Side-chain substitutions in a minibinder against a CZB domain

The target is a CZB domain-containing protein from Helicobacter anatolicus: MKIKIEELHGAVNSYRNRSTLTKYAVQNSNNQVFCALAKLDHIIYKNNLYSMIFKISNTFNQVDHTQCRLGKWYFEGDGKRDFFDTQGYKKLDSFHMQVHTNANYLAQAIQKKADNLEEITEQKIQAMENGSKGVVACIDEMYLEKYNYFQDKKAQIGV

The starting design is a 63-residue minibinder: SSRTRDRLLEPFAKSAIEAAAFFDDDDDDDDDGDGDVGIIRRIARRVKGLSLSEAKEVVAEIV

This is the structural model for those sequences.
């Protein structure tokens, strides 16, 4: 069987292009899963605080925002590797710090039975929830920025 | 206090509704124990599909 060199080059290039499109689709699907897991870890953190406040459980861990699961993902893990160049990534750190700083302050005030605990609780929960809205928005933004990047790359290859 | 409790019902209920999006509607029983995931999963299951007002009533019964 004889195969013309030009036909072989065409087949290899077509295979390479389809392989690249598959890679982009897999990367986008992985990004969607990782962003969902990052949000879930954040939501679990907040619910542990509420559970402690209401004495449903005592599972709240007073960690700095760099040492929770979301923080490790951001500074040491896949969040940094995959999203470092997005505006959502660049903005996430300050909102995430706002969440942990206010939540940990409240947890400590509860443990010390602070005299003005009602005012502290109201203030710190509001500040924590404002930070939480920013965290969720930034995670959504970093996913969308990478999604748009892959769509632009797919258009450059042509379909 | 009662005032603090009442003010926290809404944000707690909102957080539980958000968590419900991450857990399946399966018939899984409460074998997760009293760990942080097990407790939020049980609360989220009770509030799944509810309005905020309905979820606040569920949370109020739990607390």
């Amino acid at each position: 069987m004889k195969i013309k060199i030009e036909e072989l080059h065409g087949a290899v290039n077509s295979y390479r292009n389809r392989s690249t499109l598959t890679k982009y689709a897999v990367q986008n699907s992985n990004n969607q899963v990782f962003c969902a897991l990052a949000k879930l870890d954040h939501i679990i953190y907040k619910n542990n605080l509420y559970s402690m406040i209401f004495k449903i459980s005592n599972t709240f861990n007073q960690v700095d925002h760099t040492q929770c699961r979301l923080g490790k993902w951001y500074f040491e893990g896949d969040g940094k590797r995959d999203f470092f160049d997005t505006q959502g990534y660049k903005k996430l750190d300050s909102f995430h710090m706002q969440v942990h700083t206010n939540a940990n302050y409240l947890a400590q005030a509860i443990q010390k039975k602070a005299d003005n605990l009602e005012e502290i609780t109201e203030q710190k929960i509001q500040a924590m929830e404002n930070g939480s809205k920013g965290v969720v928005a930034c995670i959504d933004e970093m996913y969308l920025e990478k999604y748009n990047y892959f769509q632009d790359k797919k258009a450059q290859i042509g379909v | 206090s009662s005032r603090t409790r009442d003010r926290l019902l809404e944000p707690f209920a909102k957080s539980a509704i958000e968590a419900a999006a991450f857990f399946d509607d399966d018939d899984d029983d409460d074998d997760d124990g009293d760990g942080d995931v097990g407790i939020i999963r049980r609360i989220a299951r009770r509030v799944k599909g509810l309005s905020l007002s309905e979820a606040k009533e569920v949370v109020a019964e739990i607390v």

The site is largely helical. It runs from a hydrophobic patch at target Ala36, Leu40 and Ile43, past Asn47 and Asn48, to aromatic Tyr50 and Phe54, with acidic Glu118 and Glu122 nearby. The binder's first helix makes most of the contacts. All structures and effects on binding here are computed, not measured.

Do phenylalanine 12 to glutamate, isoleucine 39 to valine, isoleucine 40 to valine and isoleucine 62 to proline make a better binder?

Prediction: No, a far worse one, which cannot be placed reliably on the target. Binder Phe12 originally lies against target Tyr50, Phe54 and Ile56. A charge there is plausibly costly, but shortening two isoleucines and putting proline in a helix may also contribute.

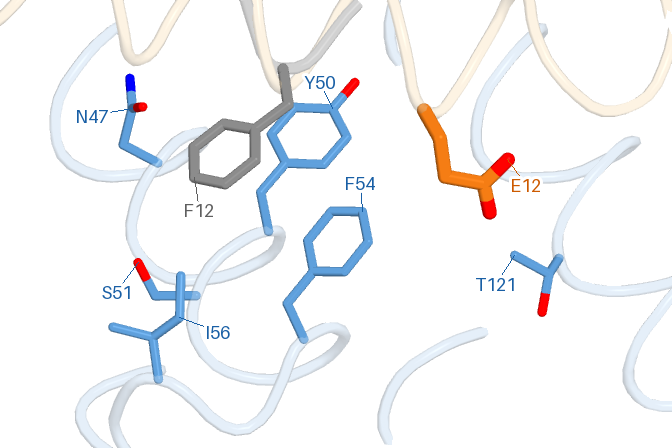
Phenylalanine 12 to glutamate, overlaid on the earlier pose near Tyr50, Phe54 and Ile56, with the old side chain gray, the new orange and target residues blue. Here and below, any dashes link polar atoms that lie close in one sampled model; the discussion ignores those that don't recur across predictions.

Do threonine 4 to valine, phenylalanine 12 to proline, aspartate 36 to serine and valine 63 to isoleucine strengthen the binder's hold?

Prediction: No, modelled binding gets far weaker, with no dependable pose. Proline removes the Phe12 ring and could distort the first helix, while binder Asp36 had hydrogen-bonded to target Asn48. No single substitution can be blamed.

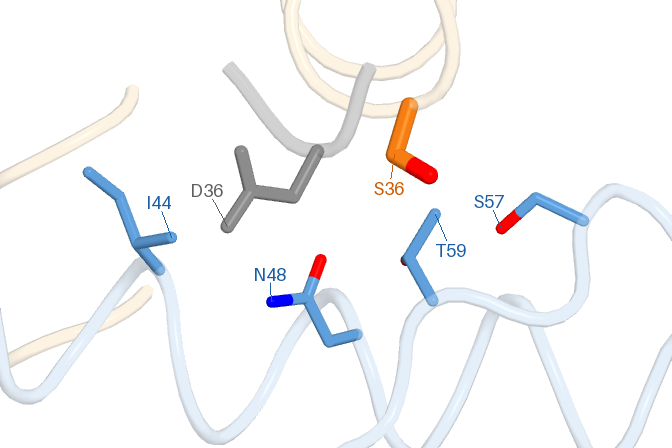
Aspartate 36 to serine, overlaid on the earlier pose near target Ile44 and Asn48.

Will serine 1 to isoleucine, leucine 8 to phenylalanine, proline 11 to valine and phenylalanine 22 to asparagine let the binder engage more strongly?

Prediction: No, far less strongly, and the modelled placement is uncertain. Binder Leu8 had fitted against target Phe54, Thr121 and Ile125, and Phe22 had covered the Leu40 patch. Crowding the first spot or making the second polar could each hurt.

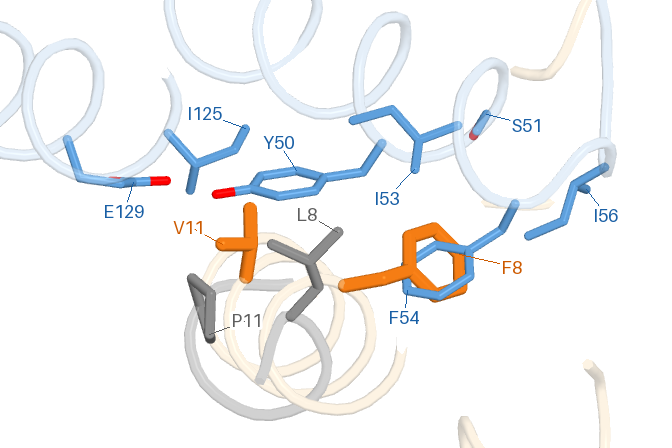
Leucine 8 to phenylalanine and proline 11 to valine, overlaid on the earlier pose near target Tyr50, Phe54 and Ile125.

Is proline 11 to leucine harmful or helpful?

Prediction: Helpful, apparently, and this mutant becomes the best design so far. Leucine meets the same target residues as proline, Tyr50 and Glu129, but restores a backbone amide hydrogen, which probably steadies the first helix. Binder Leu9 now reaches target Phe54, although the salt bridge from binder Glu18 to target Lys46 disappears.

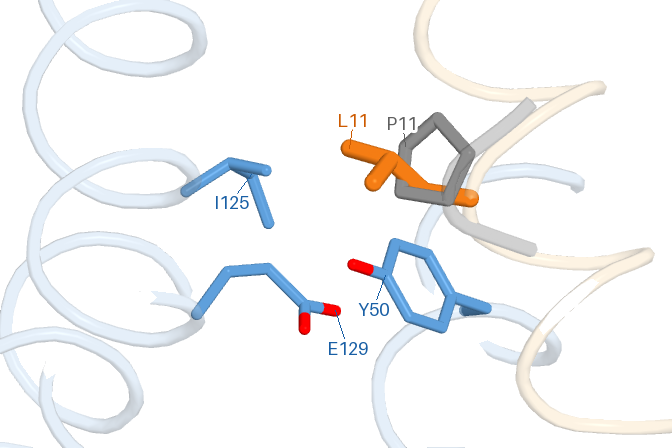
Proline 11 to leucine beside target Tyr50, Ile125 and Glu129.

What is the call on valine 37 to aspartate: keep, cut or indifferent?

Prediction: Indifferent; computed binding is flat, so valine stays. Valine only grazes target Ile44, and aspartate grazes Ile44 and Asn48. Such a peripheral position can apparently carry a charge.

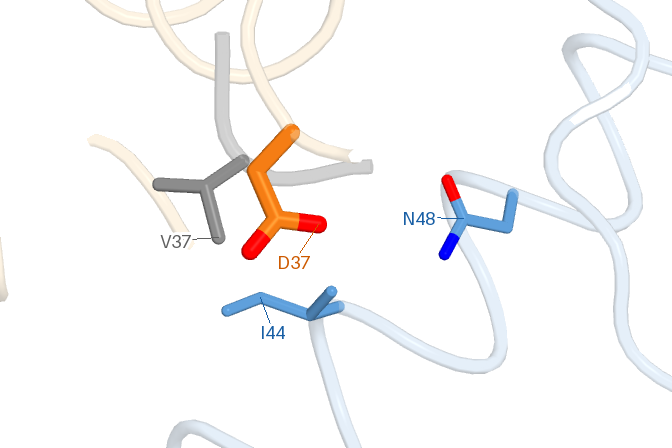
Valine 37 to aspartate near target Ile44 and Asn48.

Does the threonine 4 to leucine mutant gain or lose affinity?

Prediction: Neither; expected affinity is about the same. Threonine hydrogen-bonds to target Glu118 and Glu122. Leucine gives up those bonds but touches both residues and Thr121, perhaps an even trade.

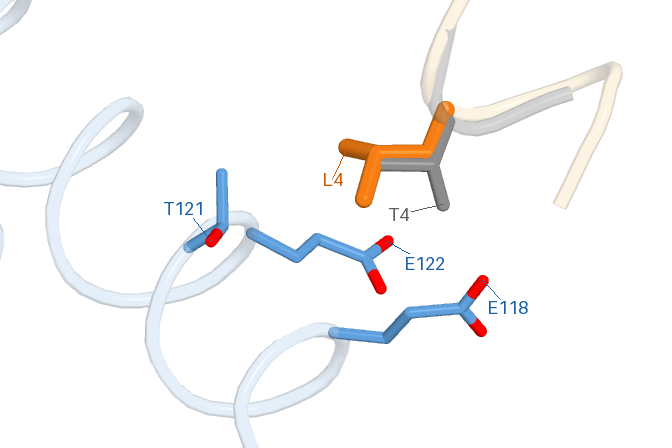
Threonine 4 to leucine beside target Glu118, Thr121 and Glu122.

Does phenylalanine 22 to tyrosine make a better binder?

Prediction: No, it is about the same. Either ring covers target Ala36, Leu40 and Ile43, and the added hydroxyl finds no hydrogen-bond partner on the target.

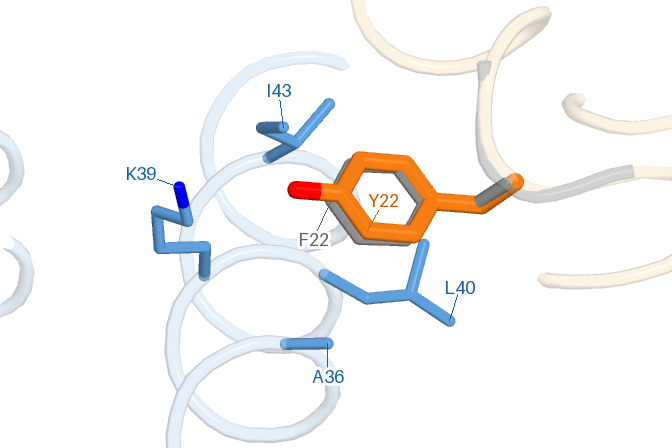
Phenylalanine 22 to tyrosine beside target Ala36, Leu40 and Ile43.

Does serine 15 to threonine strengthen the binder's hold?

Prediction: No, modelled binding stays roughly where it was. Serine's hydrogen bond to target Asn47 gives way to close contact with Lys46 and Asn47. There seems to be room for one extra methyl group.

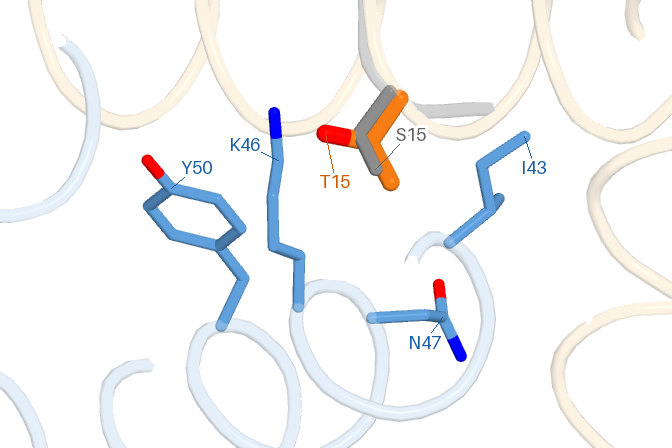
Serine 15 to threonine beside target Lys46 and Asn47.

Will threonine 4 to arginine let the binder engage more strongly?

Prediction: No, about as strongly. Salt bridges replace threonine's hydrogen bonds to target Glu118 and Glu122, while binder Ser1 loses its bond to Glu118. Charge pairs often earn little when water competes for them, which may apply here.

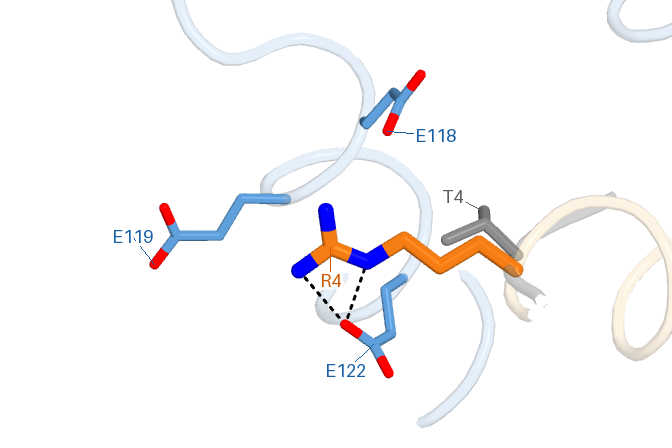
Threonine 4 to arginine near target Glu118 and Glu122.

Is serine 15 to tyrosine harmful or helpful?

Prediction: Very harmful, apparently, leaving no trustworthy pose. Serine sits close enough to hydrogen-bond with target Asn47. Since threonine is tolerated, the likely trouble is a ring too large for the gap between the helices.

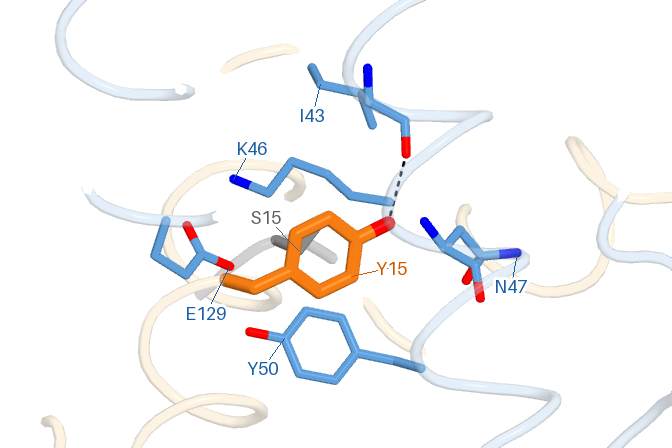
Serine 15 to tyrosine near target Lys46, Asn47 and Tyr50.

Should we keep or cut alanine 19 to leucine, glycine 35 to asparagine, aspartate 36 to glutamine and valine 63 to phenylalanine?

Prediction: Cut; computed binding worsens greatly. Binder Leu19 presses against target Ile43, and Asn35 finds no lasting partner. Gln36 trades a salt bridge with target Arg69 for hydrogen bonds to Asn48 and the Thr59 backbone. Phe63 keeps target Phe54 but loses Ile56. These effects cannot be separated.

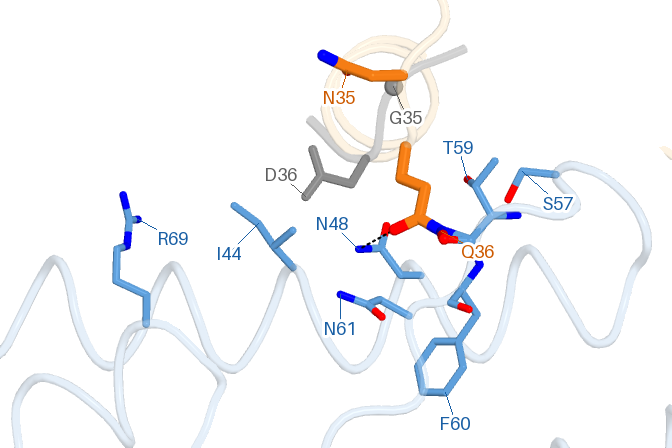
Aspartate 36 to glutamine and glycine 35 to asparagine near target Asn48, Thr59 and Arg69.

Does the alanine 19 to valine mutant gain or lose affinity?

Prediction: It loses expected affinity. Alanine just brushes target Ile43, whereas valine makes fuller contact, so the contacts alone do not explain the loss. The extra bulk may keep the helices from settling together.

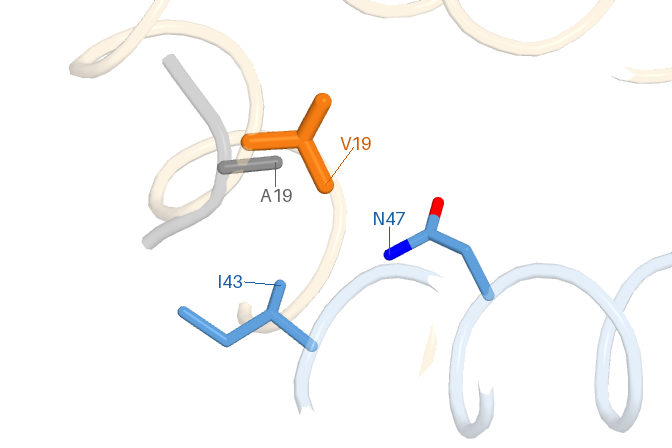
Alanine 19 to valine near target Ile43 and Asn47.

Does phenylalanine 22 to valine make a better binder?

Prediction: No, a worse one. The ring spans target Ala36, Leu40 and Ile43, while valine reaches only Leu40. With tyrosine tolerated, this suggests that the patch needs a broad side chain as well as a hydrophobic one.

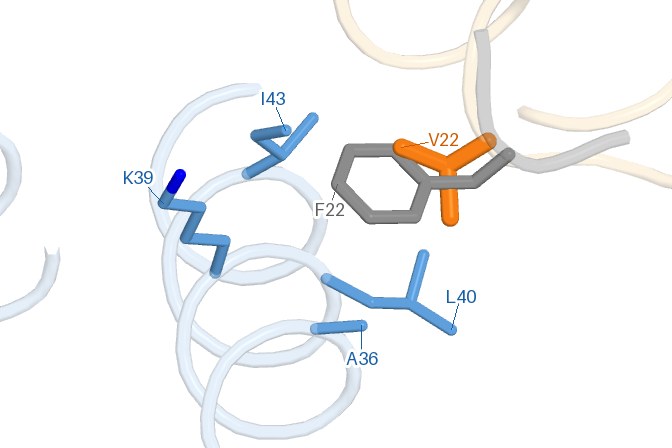
Phenylalanine 22 to valine beside target Ala36, Leu40 and Ile43.

Do phenylalanine 12 to methionine, alanine 16 to valine, phenylalanine 22 to isoleucine and valine 63 to leucine strengthen the binder's hold?

Prediction: No, modelled binding gets far weaker. Binder Met12 loses target Ser51 and Ile56, and Ile22 exchanges target Ile43 for Lys39. Val16 and Leu63 keep their predecessors' contacts. Losing both rings is a plausible cause, though unproven.

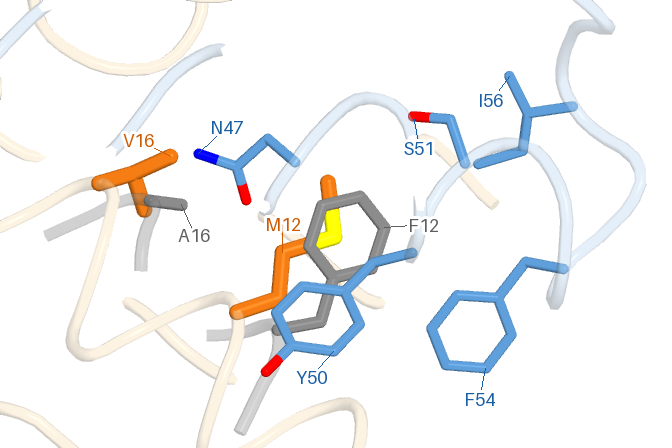
Phenylalanine 12 to methionine and alanine 16 to valine near target Asn47, Tyr50 and Phe54.

Will leucine 9 to isoleucine, alanine 16 to leucine, phenylalanine 22 to tyrosine and glutamate 57 to alanine let the binder engage more strongly?

Prediction: Yes, more strongly, and all four pass into the new best design so far. Binder Leu16 rests against target Asn47, which alanine hardly reached. Ile9 keeps target Phe54, Tyr22 keeps the Leu40 patch, and position 57 stays off the interface. The backbones of binder Ser15 and Asp36 gain hydrogen bonds to target Asn47 and Asn48, respectively. Tyr22 alone was neutral, and the gain belongs to the set.

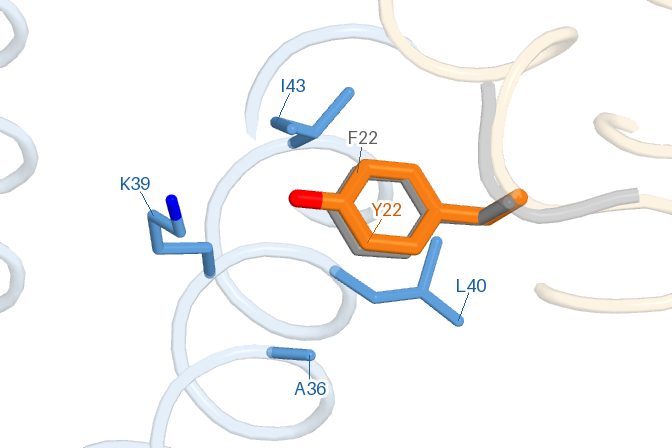
Phenylalanine 22 to tyrosine near target Ala36, Lys39, Leu40 and Ile43.

Is alanine 19 to glutamine harmful or helpful?

Prediction: Harmful, apparently. Glutamine lies against target Ile43 and hydrogen-bonds to Asn47, both of which alanine only skims. Farther along, however, binder Thr4 loses target Glu122 and Leu8 loses Ile125. As with valine, added bulk may unsettle the helix.

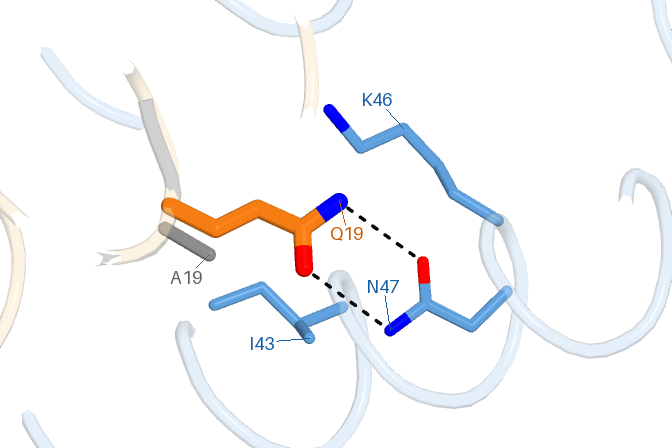
Alanine 19 to glutamine near target Ile43 and Asn47, with the old binder overlaid on the new pose.

Should we keep or cut serine 1 to glutamine, arginine 7 to lysine, serine 15 to phenylalanine and valine 37 to tryptophan?

Prediction: Cut; computed binding worsens greatly. Binder Lys7 gains a salt bridge to target Glu122 and Trp37 reaches Leu40, but Gln1 loses the bond to Glu118. Phe15 lies among target Ile43, Lys46, Asn47 and Tyr50 without serine's hydrogen bonds. The earlier tyrosine makes this ring a suspect, though it is not tested alone.

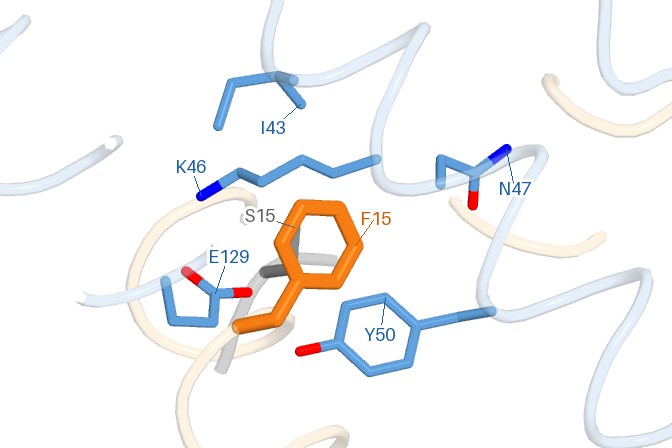
Serine 15 to phenylalanine among target Ile43, Lys46, Asn47 and Tyr50.

Does the serine 2 to alanine mutant gain or lose affinity?

Prediction: It loses expected affinity. Neither residue holds a contact with the target, and the lost backbone bond from binder Asp36 to target Asn48 offers no direct explanation. Serine may help cap the start of the first helix.

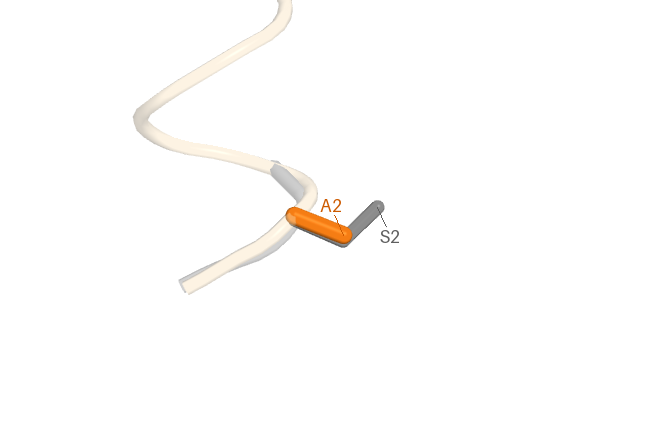
Serine 2 to alanine, with no target residue close enough to draw.

Do glutamate 18 to valine, tyrosine 22 to phenylalanine, valine 37 to methionine and isoleucine 40 to tyrosine make a better binder?

Prediction: No, a far worse one. Binder Val18 and Met37 keep target Ile43 and Ile44, respectively, but Phe22 loses Ile43 and Tyr40 loses Asn48. Binder Leu16 leaves target Asn47, and the backbone bonds to both asparagines vanish. Tyr40 may crowd this region, though the cause is not isolated.

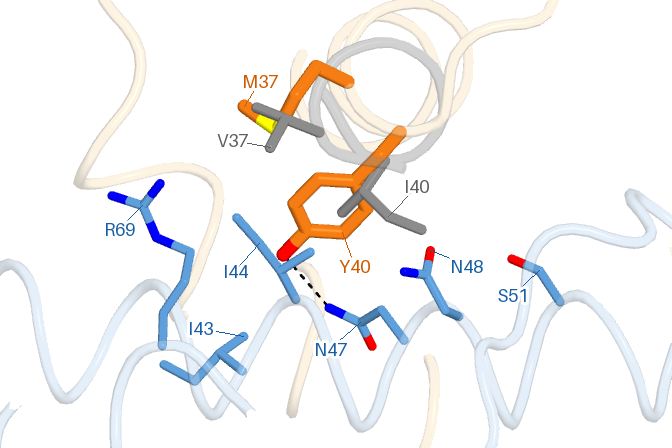
Isoleucine 40 to tyrosine and valine 37 to methionine near target Ile44, Asn47 and Asn48.

The best design overall carries Ile9, Leu11, Leu16, Tyr22 and Ala57, and is predicted to bind far better than the start, with a confidently modelled interface: SSRTRDRLIELFAKSLIEAAAYFDDDDDDDDDGDGDVGIIRRIARRVKGLSLSEAKAVVAEIV

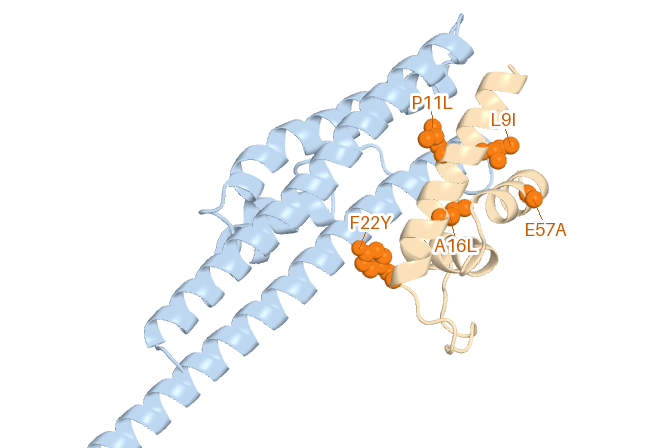
The final complex, with the target pale blue, the binder pale orange and side chains that differ from the start as orange spheres.

What does this target want? The predictions favor an unbroken first helix that lays hydrophobic side chains along target Tyr50, Phe54 and Ile125, using binder Leu8, Ile9, Leu11 and Phe12. Only leucine replacing proline at 11 is tested alone among these. They also favor an aromatic ring at binder position 22 over target Ala36, Leu40 and Ile43.

Near target Asn47, the predictions favor serine or threonine at binder position 15 and alanine at 19. Binder Leu16, Ile40 and Asp36 complete the contacts around target Asn47, Asn48 and Arg69, though their separate worth is unknown. Binder position 4 is tolerant, position 37 accepts aspartate, and Ser2 is best retained. Avoid a ring at 15, extra bulk at 19 and a small side chain at 22, and be wary of replacing Phe12.